The target was the Secretin/TonB short N-terminal domain-containing protein from Gluconobacter.

Target sequence: MLRIETKALAAAVAELARKTKCPVLVDEELLRGGKSIAIAGVYTPREALIRLLGNAELDVVETVQGLAVMPVSYRAAHCMDHAERM

Starting minibinder: HEEIKLEGGSFFIFFSEEEDDEDDSNVYQLSYRAGGFSMLFIMSKESAKDIIEILRIVINFLRELIEEYPDSPLLKIIYENFLEVYEEQKAQ

The predicted pose of the binder on its target:
Amino acid sequence: MLRIETKALAAAVAELARKTKCPVLVDEELLRGGKSIAIAGVYTPREALIRLLGNAELDVVETVQGLAVMPVSYRAAHCMDHAERM
Amino acid sequence: HEEIKLEGGSFFIFFSEEEDDEDDSNVYQLSYRAGGFSMLFIMSKESAKDIIEILRIVINFLRELIEEYPDSPLLKIIYENFLEVYEEQKAQ
Repeated sequence: MLRIETKALAAAVAELARKTKCPVLVDEELLRGGKSIAIAGVYTPREALIRLLGNAELDVVETVQGLAVMPVSYRAAHCMDHAERM
Repeated sequence: HEEIKLEGGSFFIFFSEEEDDEDDSNVYQLSYRAGGFSMLFIMSKESAKDIIEILRIVINFLRELIEEYPDSPLLKIIYENFLEVYEEQKAQ
């Protein structure tokens, strides 16, 4: 169960990282001046971050270390199956 | 005062601690800046005890991202810059 109230986006992302214990990598400019929506429910850390960001131009990449926020255009340029490369 | 500035030739790294009044768990924030580019790492204090462990986590994070985006010279530059700072911190 994860609950994060509406607040400045930077604060919401920090709360997510703290509550999930999942490090987050994000361009600082993406957080400036924005507000999160409130979330409450059962989410994976990735799903929760996607909801907080609320931006279809951004994607959240899972790594062993944590979550990285990347532009969707990076995904399109590298949309070859990662598993096939490994 | 919450910010600690570490620098290399063409970049800066800023560390700060944030405390939640209702929760003893705190987060570290690490900001990398070079020219007009910035990158922010946020992690729970449960993930790392000090700056050395924070840097190690960041380095491993970047190594994994380089594997997913092997053609990104920016990720490799950032990774090398973090390695430089990490070795300097260990030497102190």

Every structure and binding outcome described here was predicted, and none was measured.

The first candidate, Ile57Phe, was expected to bind more weakly than its parent, the starting design. Ile57, on the binder's first helix, had only grazed target Pro23 and Gln65. With phenylalanine the complex could not be placed with confidence, so any explanation was tentative, though the ring may have been too bulky for the space. The change was dropped.

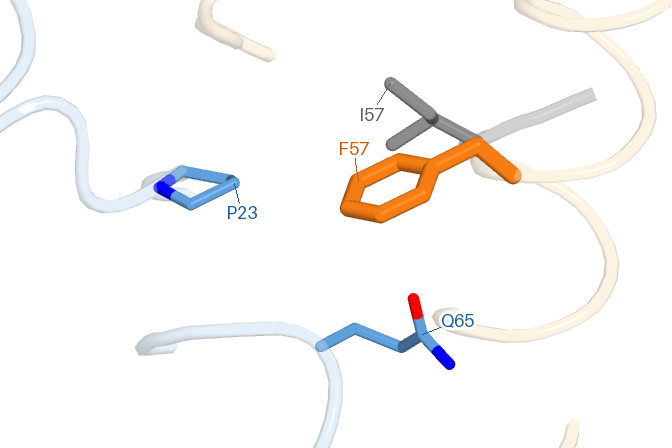
Ile57Phe near target Pro23 and Gln65, with the old side chain in gray, the new one in orange and target residues in blue. Only one of the repeated predictions is pictured each time, with dashes for its possible hydrogen bonds; the text follows the consensus of the predictions, so the two can differ.

Ser47Val enhanced predicted binding. Serine in this binder loop had made only glancing contact with target Lys21 and Pro23, whereas valine packed against Lys21. A lysine has a long hydrocarbon stem beneath its charged tip, which probably suited the small nonpolar side chain. This candidate became the parent.

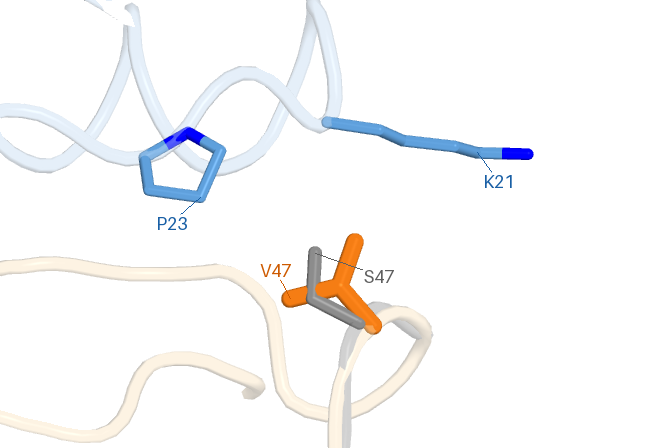
Ser47Val beside target Lys21 and Pro23.

With Ser31Arg/Ser72Asp in place, modelled binding was stronger than the parent's. On the binder's third strand, Ser31 had hydrogen-bonded to target Glu28, and arginine both packed against that glutamate and formed a salt bridge with it. In a binder loop, Asp72 kept the serine's hydrogen bond to target Tyr74 and added packing. Either enlarged contact could have supplied the gain, and both changes were carried forward.

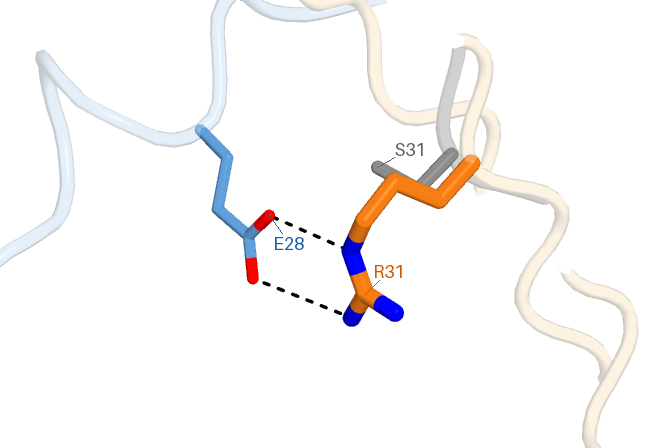
Ser31Arg beside target Glu28.

The Glu46Leu/Leu65Gln candidate was predicted to associate far less readily than the parent. Leucine at binder loop position 46 traded a salt bridge with target Lys21 for packing alone. On the first helix, Leu65 had rested against target Thr63 and Ala68, but glutamine only skimmed these and nearby Leu25 and Met70. Binder Phe61 also lost target Ala68. Removing a charge pair and putting an amide on a largely nonpolar surface were both plausible costs, and neither change was kept.

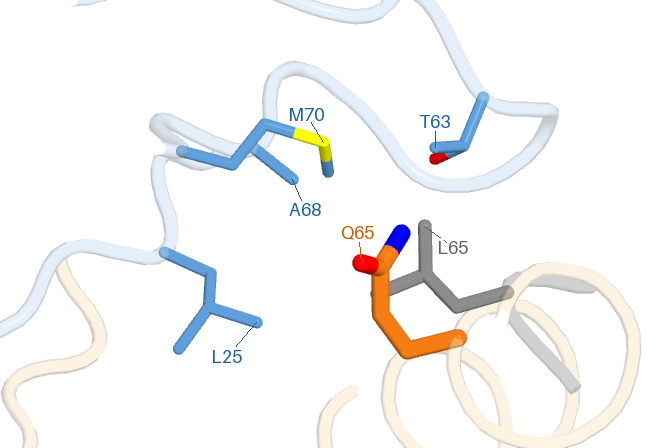
Leu65Gln among target Leu25, Thr63, Ala68 and Met70.

According to the prediction, Met43Val made the binder worse at holding the target. Met43, on the binder's fourth strand, had packed against target Pro23, which the shorter valine scarcely reached. Binder Leu65 also lost its contact with target Thr63. Although valine generally favors strands, reach seemed to matter more here, and methionine stayed.

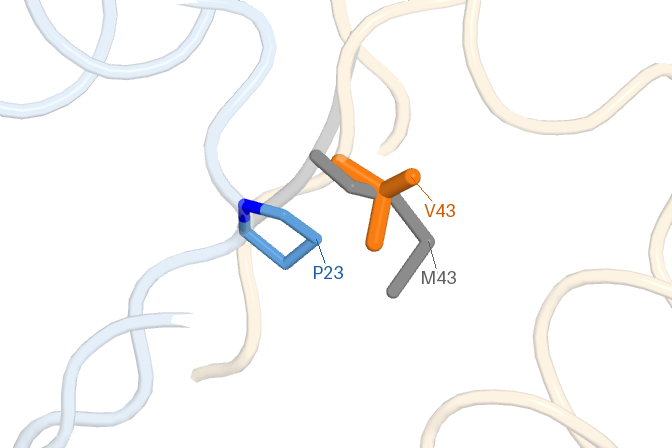
Met43Val beside target Pro23.

For Phe61Met, expected binding was on par with the parent's. From the first helix, Phe61 had covered target Pro23, Leu25, Thr63, Gln65, Gly66, Leu67 and Ala68. Methionine retained Leu25, Gln65, Leu67 and Ala68. Binder Ile57 picked up target Pro23, while binder Leu40 lost its packing against target Val26 and Glu28. A flexible nonpolar chain apparently served as well as the ring despite its smaller footprint. The parent was unchanged.

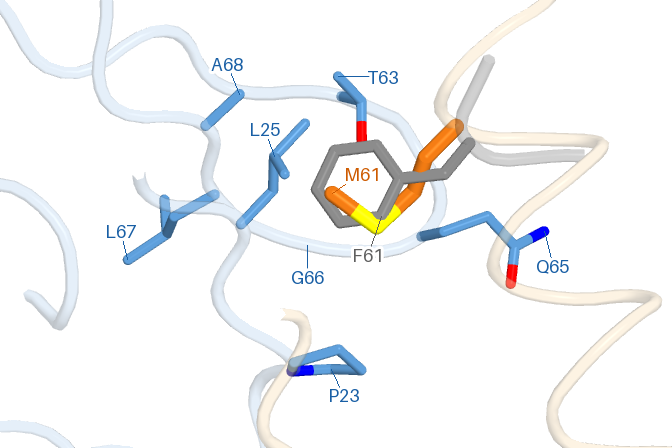
Phe61Met against target Pro23, Leu25 and the stretch from Thr63 to Ala68.

Leu40Met/Val47Ala sharply diminished predicted binding. On the fourth strand, Met40 preserved leucine's backbone hydrogen bond to target Val26 and its packing against Val26 and Glu28. Alanine in the binder loop gave up target Lys21 and only brushed Pro23. Binder Glu46 gained packing against that lysine, but binder Arg31 and Leu65 lost theirs against target Glu28 and Thr63, respectively. Losing the valine fitted its earlier benefit, though the methionine could also have contributed. Both changes were discarded.

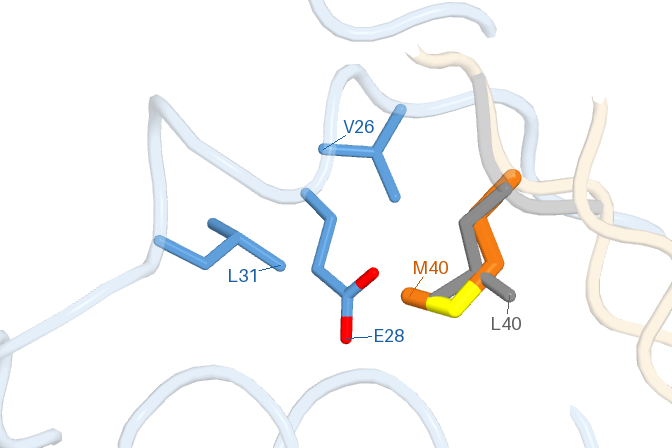
Leu40Met near target Val26, Glu28 and Leu31.

With Ser25Asp/Phe61Asn, modelled binding was much weaker than the parent's. Aspartate at binder loop position 25 stayed at the fringe of target Arg18, as serine had, and formed no salt bridge. Asn61 kept only target Gln65 from the broad patch under phenylalanine. A short polar side chain leaving that surface uncovered was the likelier cause, although it was not tested alone. The parent stood.

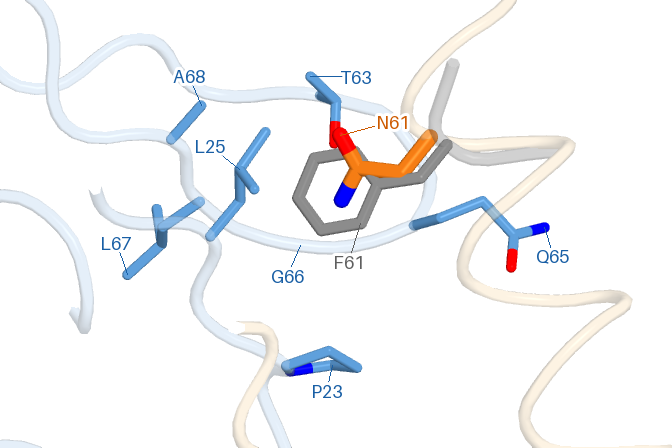
Phe61Asn facing target Pro23, Leu25 and the stretch from Thr63 to Ala68.

The Ile42Val/Asn60Pro candidate was computed to engage the target far less readily than the parent. On the fourth strand, Val42 still packed against target Ala14 and Ala17 and kept the backbone hydrogen bond to Val24. Pro60 met target Gln65, as asparagine had. Binder Ser38 gained a hydrogen bond to target Glu28, but binder Glu64 and Leu65 lost packing against target Val64 and Thr63, respectively. Proline lacks the amide hydrogen a helix needs and may have distorted the first helix, though the smaller valine remained a possible cost. Neither was kept.

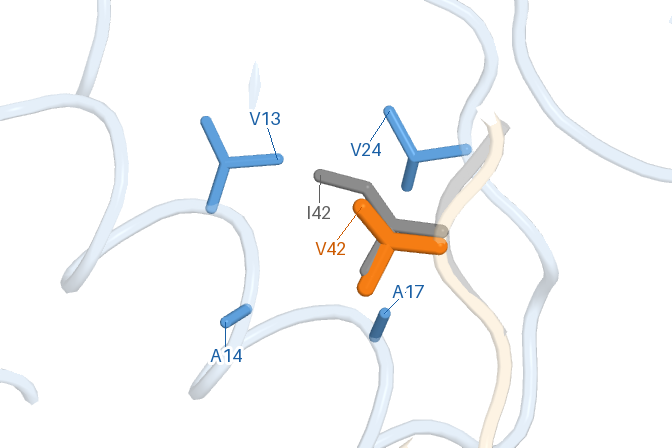
Ile42Val near target Val13, Ala14, Ala17 and Val24.

In the prediction, Asn26Gly/Phe61Met made the binder better at holding the target. Asn26, on the third strand, had no consistent target contact, and glycine only just met target Arg18. Met61 packed against target Leu25, Gln65 and Gly66, while binder Ile57 again took up target Pro23. Because Phe61Met alone had been neutral on the same parent, the gain seemed to come from the glycine or from the combination. The contacts did not explain it. This candidate became the parent.

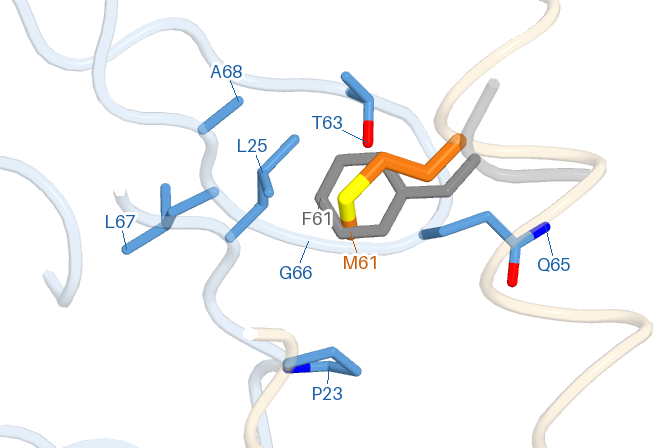
Phe61Met with target Pro23, Leu25, Gln65, Gly66 and their neighbors.

The Tyr69Phe candidate was expected to bind about as well as the parent. Either ring at this binder loop position packed against target Val61, Met70 and Tyr74, suggesting that the hydroxyl added little. With nothing gained, tyrosine was retained.

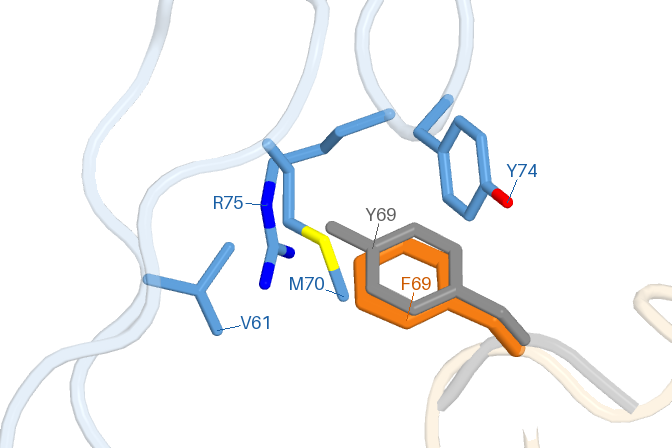
Tyr69Phe among target Val61, Met70, Tyr74 and Arg75.

Leu40Met/Met61Phe reduced predicted binding. Met40 matched leucine's backbone bond to target Val26 and its packing against Glu28. Phe61 recovered its broad footprint, and binder Ser38 gained a hydrogen bond to target Asp27, but binder Ile57 lost target Pro23 and binder Leu65 lost target Thr63. Wider coverage by one residue evidently did not ensure a better interface. The two changes could not be separated, and both were dropped.

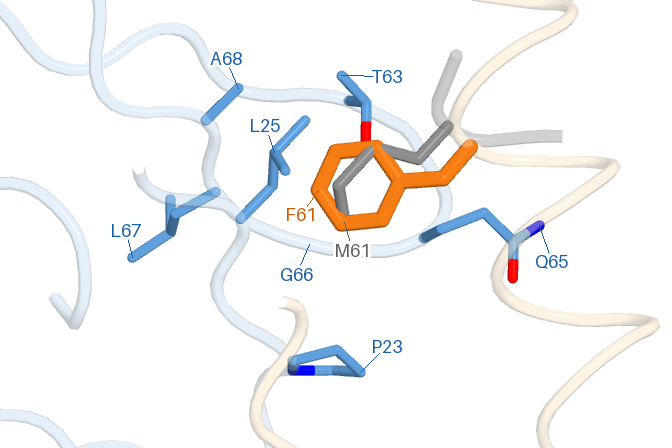
Met61Phe against target Pro23, Leu25 and the stretch from Thr63 to Ala68.

With Phe41Pro/Tyr69His in place, computed binding fell far below the parent's. Pro41 still packed against target Leu25, but His69 kept only Tyr74 of the tyrosine's partners. Binder Asp20 lost its salt bridge to target Arg18, and binder Ile42 and Ser44 lost packing against target Ala17 and Arg18, respectively. New contacts from binder Val47, Leu62 and Leu65 did not compensate. Proline may have disturbed the fourth strand, where it sat between the two residues that paired with the target backbone, although histidine's share was unknown. The parent was kept.

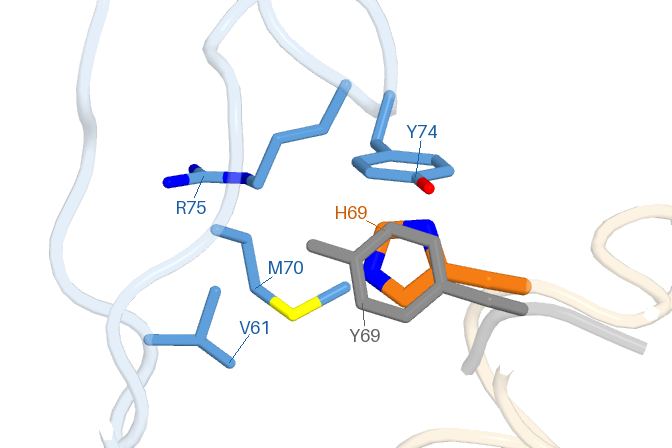
Tyr69His among target Val61, Met70, Tyr74 and Arg75.

The Tyr69Arg/Leu75Lys candidate was predicted to associate as readily as the parent. Arg69 gave up target Val61 and Met70 but packed against Tyr74 and hydrogen-bonded to its backbone. On the binder's second helix, Lys75 reached target Met70, where leucine had made no lasting contact. Binder Leu65 also gained that methionine, and binder Ser38 formed hydrogen bonds with target Glu28, while binder Asp72 lost its hold on target Tyr74. Gains and losses appeared to cancel, and the changes were not adopted.

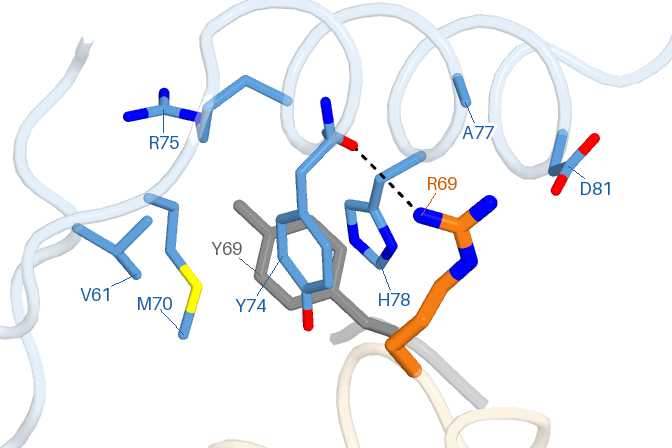
Tyr69Arg near target Val61, Met70, Tyr74, Arg75 and His78.

According to the model, Phe41Val left the binder no better or worse at holding the target. Valine packed against target Leu25 just as phenylalanine had, so a small nonpolar residue suited to a strand seemed sufficient here. The parent kept its phenylalanine.

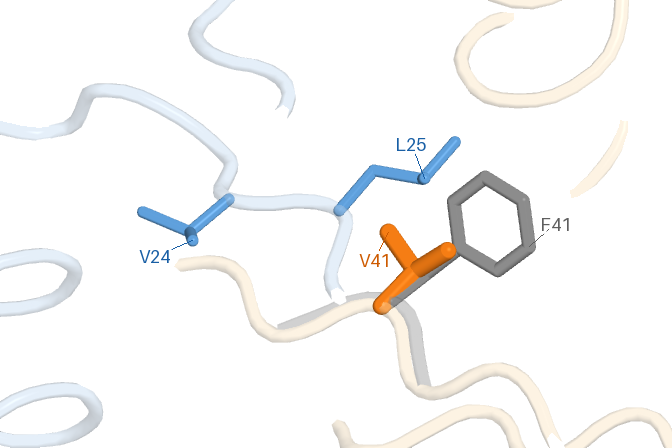
Phe41Val beside target Val24 and Leu25.

For Gly26Trp/Met61Thr, expected binding was far weaker than the parent's. Despite its size, Trp26 made no more than glycine's passing contact with target Arg18. Thr61 only grazed target Leu25, Thr63 and Gln65. Binder Val47 and Ile57 gained contacts, but binder Leu40, Ser44 and Leu65 each lost packing, and binder Arg33 came close to the like-charged target Arg32. The result echoed the earlier candidate with a short polar residue at position 61, though tryptophan may have added strain. Both changes were rejected.

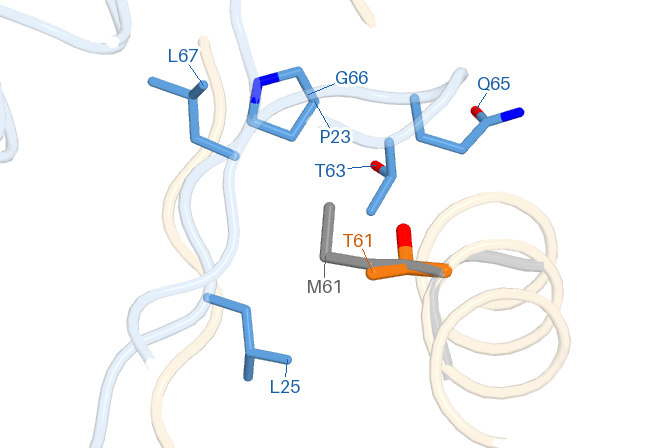
Met61Thr facing target Pro23, Leu25, Thr63, Gln65, Gly66 and Leu67.

Ser38Asn/Leu40Tyr lowered predicted binding. On the fourth strand, Ser38 had lightly touched target Asp27 and Glu28, whereas asparagine packed against Glu28 and made a backbone hydrogen bond with it. Tyr40 kept leucine's contacts with target Val26 and Glu28 and also reached Leu31. These added contacts did not explain the decline, and the parent was retained.

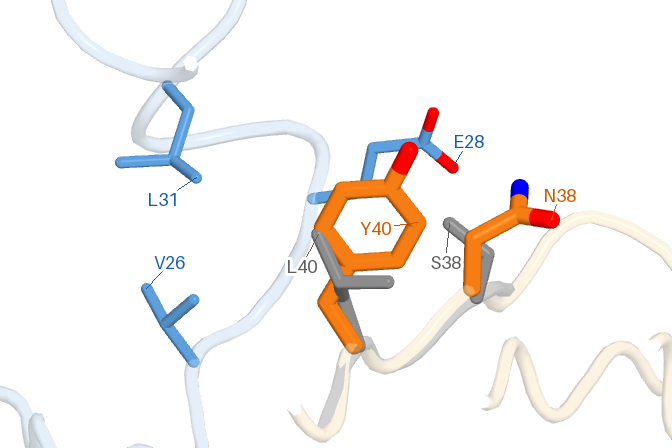
Ser38Asn/Leu40Tyr near target Val26, Glu28 and Leu31.

The best design was therefore the one carrying Asn26Gly/Ser31Arg/Ser47Val/Phe61Met/Ser72Asp. It was predicted to bind far better than the starting design, and its interface was modelled with confidence.

Final sequence: HEEIKLEGGSFFIFFSEEEDDEDDSGVYQLRYRAGGFSMLFIMSKEVAKDIIEILRIVINMLRELIEEYPDDPLLKIIYENFLEVYEEQKAQ

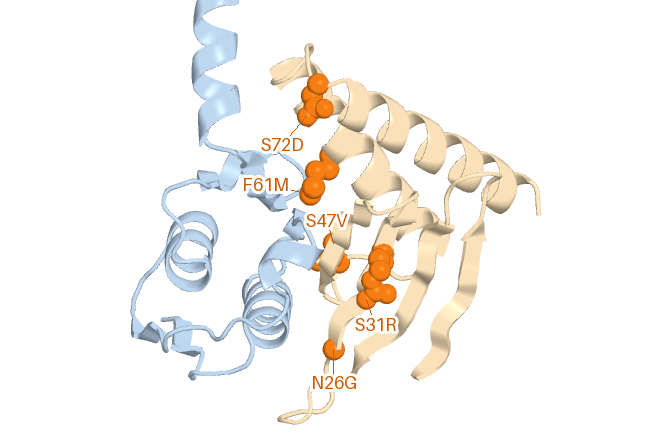
The final complex, with the target in pale blue, the binder in pale orange and side chains that differ from the start as orange spheres.

The predictions favored a binder whose fourth strand paired with the target backbone, through binder Leu40 to target Val26 and binder Ile42 to target Val24, with nonpolar side chains covering target Ala14, Ala17, Pro23 and Leu25. Binder position 41 accepted valine or phenylalanine, while position 43 did better with methionine's reach. Leucine remained the safest choice at 40, since every candidate replacing it fared worse, though always alongside another change.

On the first helix, the predictions favored a sizeable nonpolar residue at binder position 61, methionine or phenylalanine, over target Leu25 and Gln65, flanked by isoleucine at 57 and leucine at 65. Around this core, they favored valine at binder position 47 against target Lys21, and the combination of binder Arg31 facing target Glu28 with binder Asp72 facing target Tyr74. Glycine at binder position 26 helped in the company of Met61, and either tyrosine or phenylalanine served at 69. The best design also paired binder acids with the target's basic residues: Asp20 and Asp23 with Arg18, Glu46 with Lys21, and Glu68 with Arg75.

The predictions argued against phenylalanine at binder position 57 and valine at 43. Less directly, since these came in paired changes, they argued against proline in the pairing strand or first helix, polar residues at 61 or 65, alanine at 47, and giving up the acid at 46.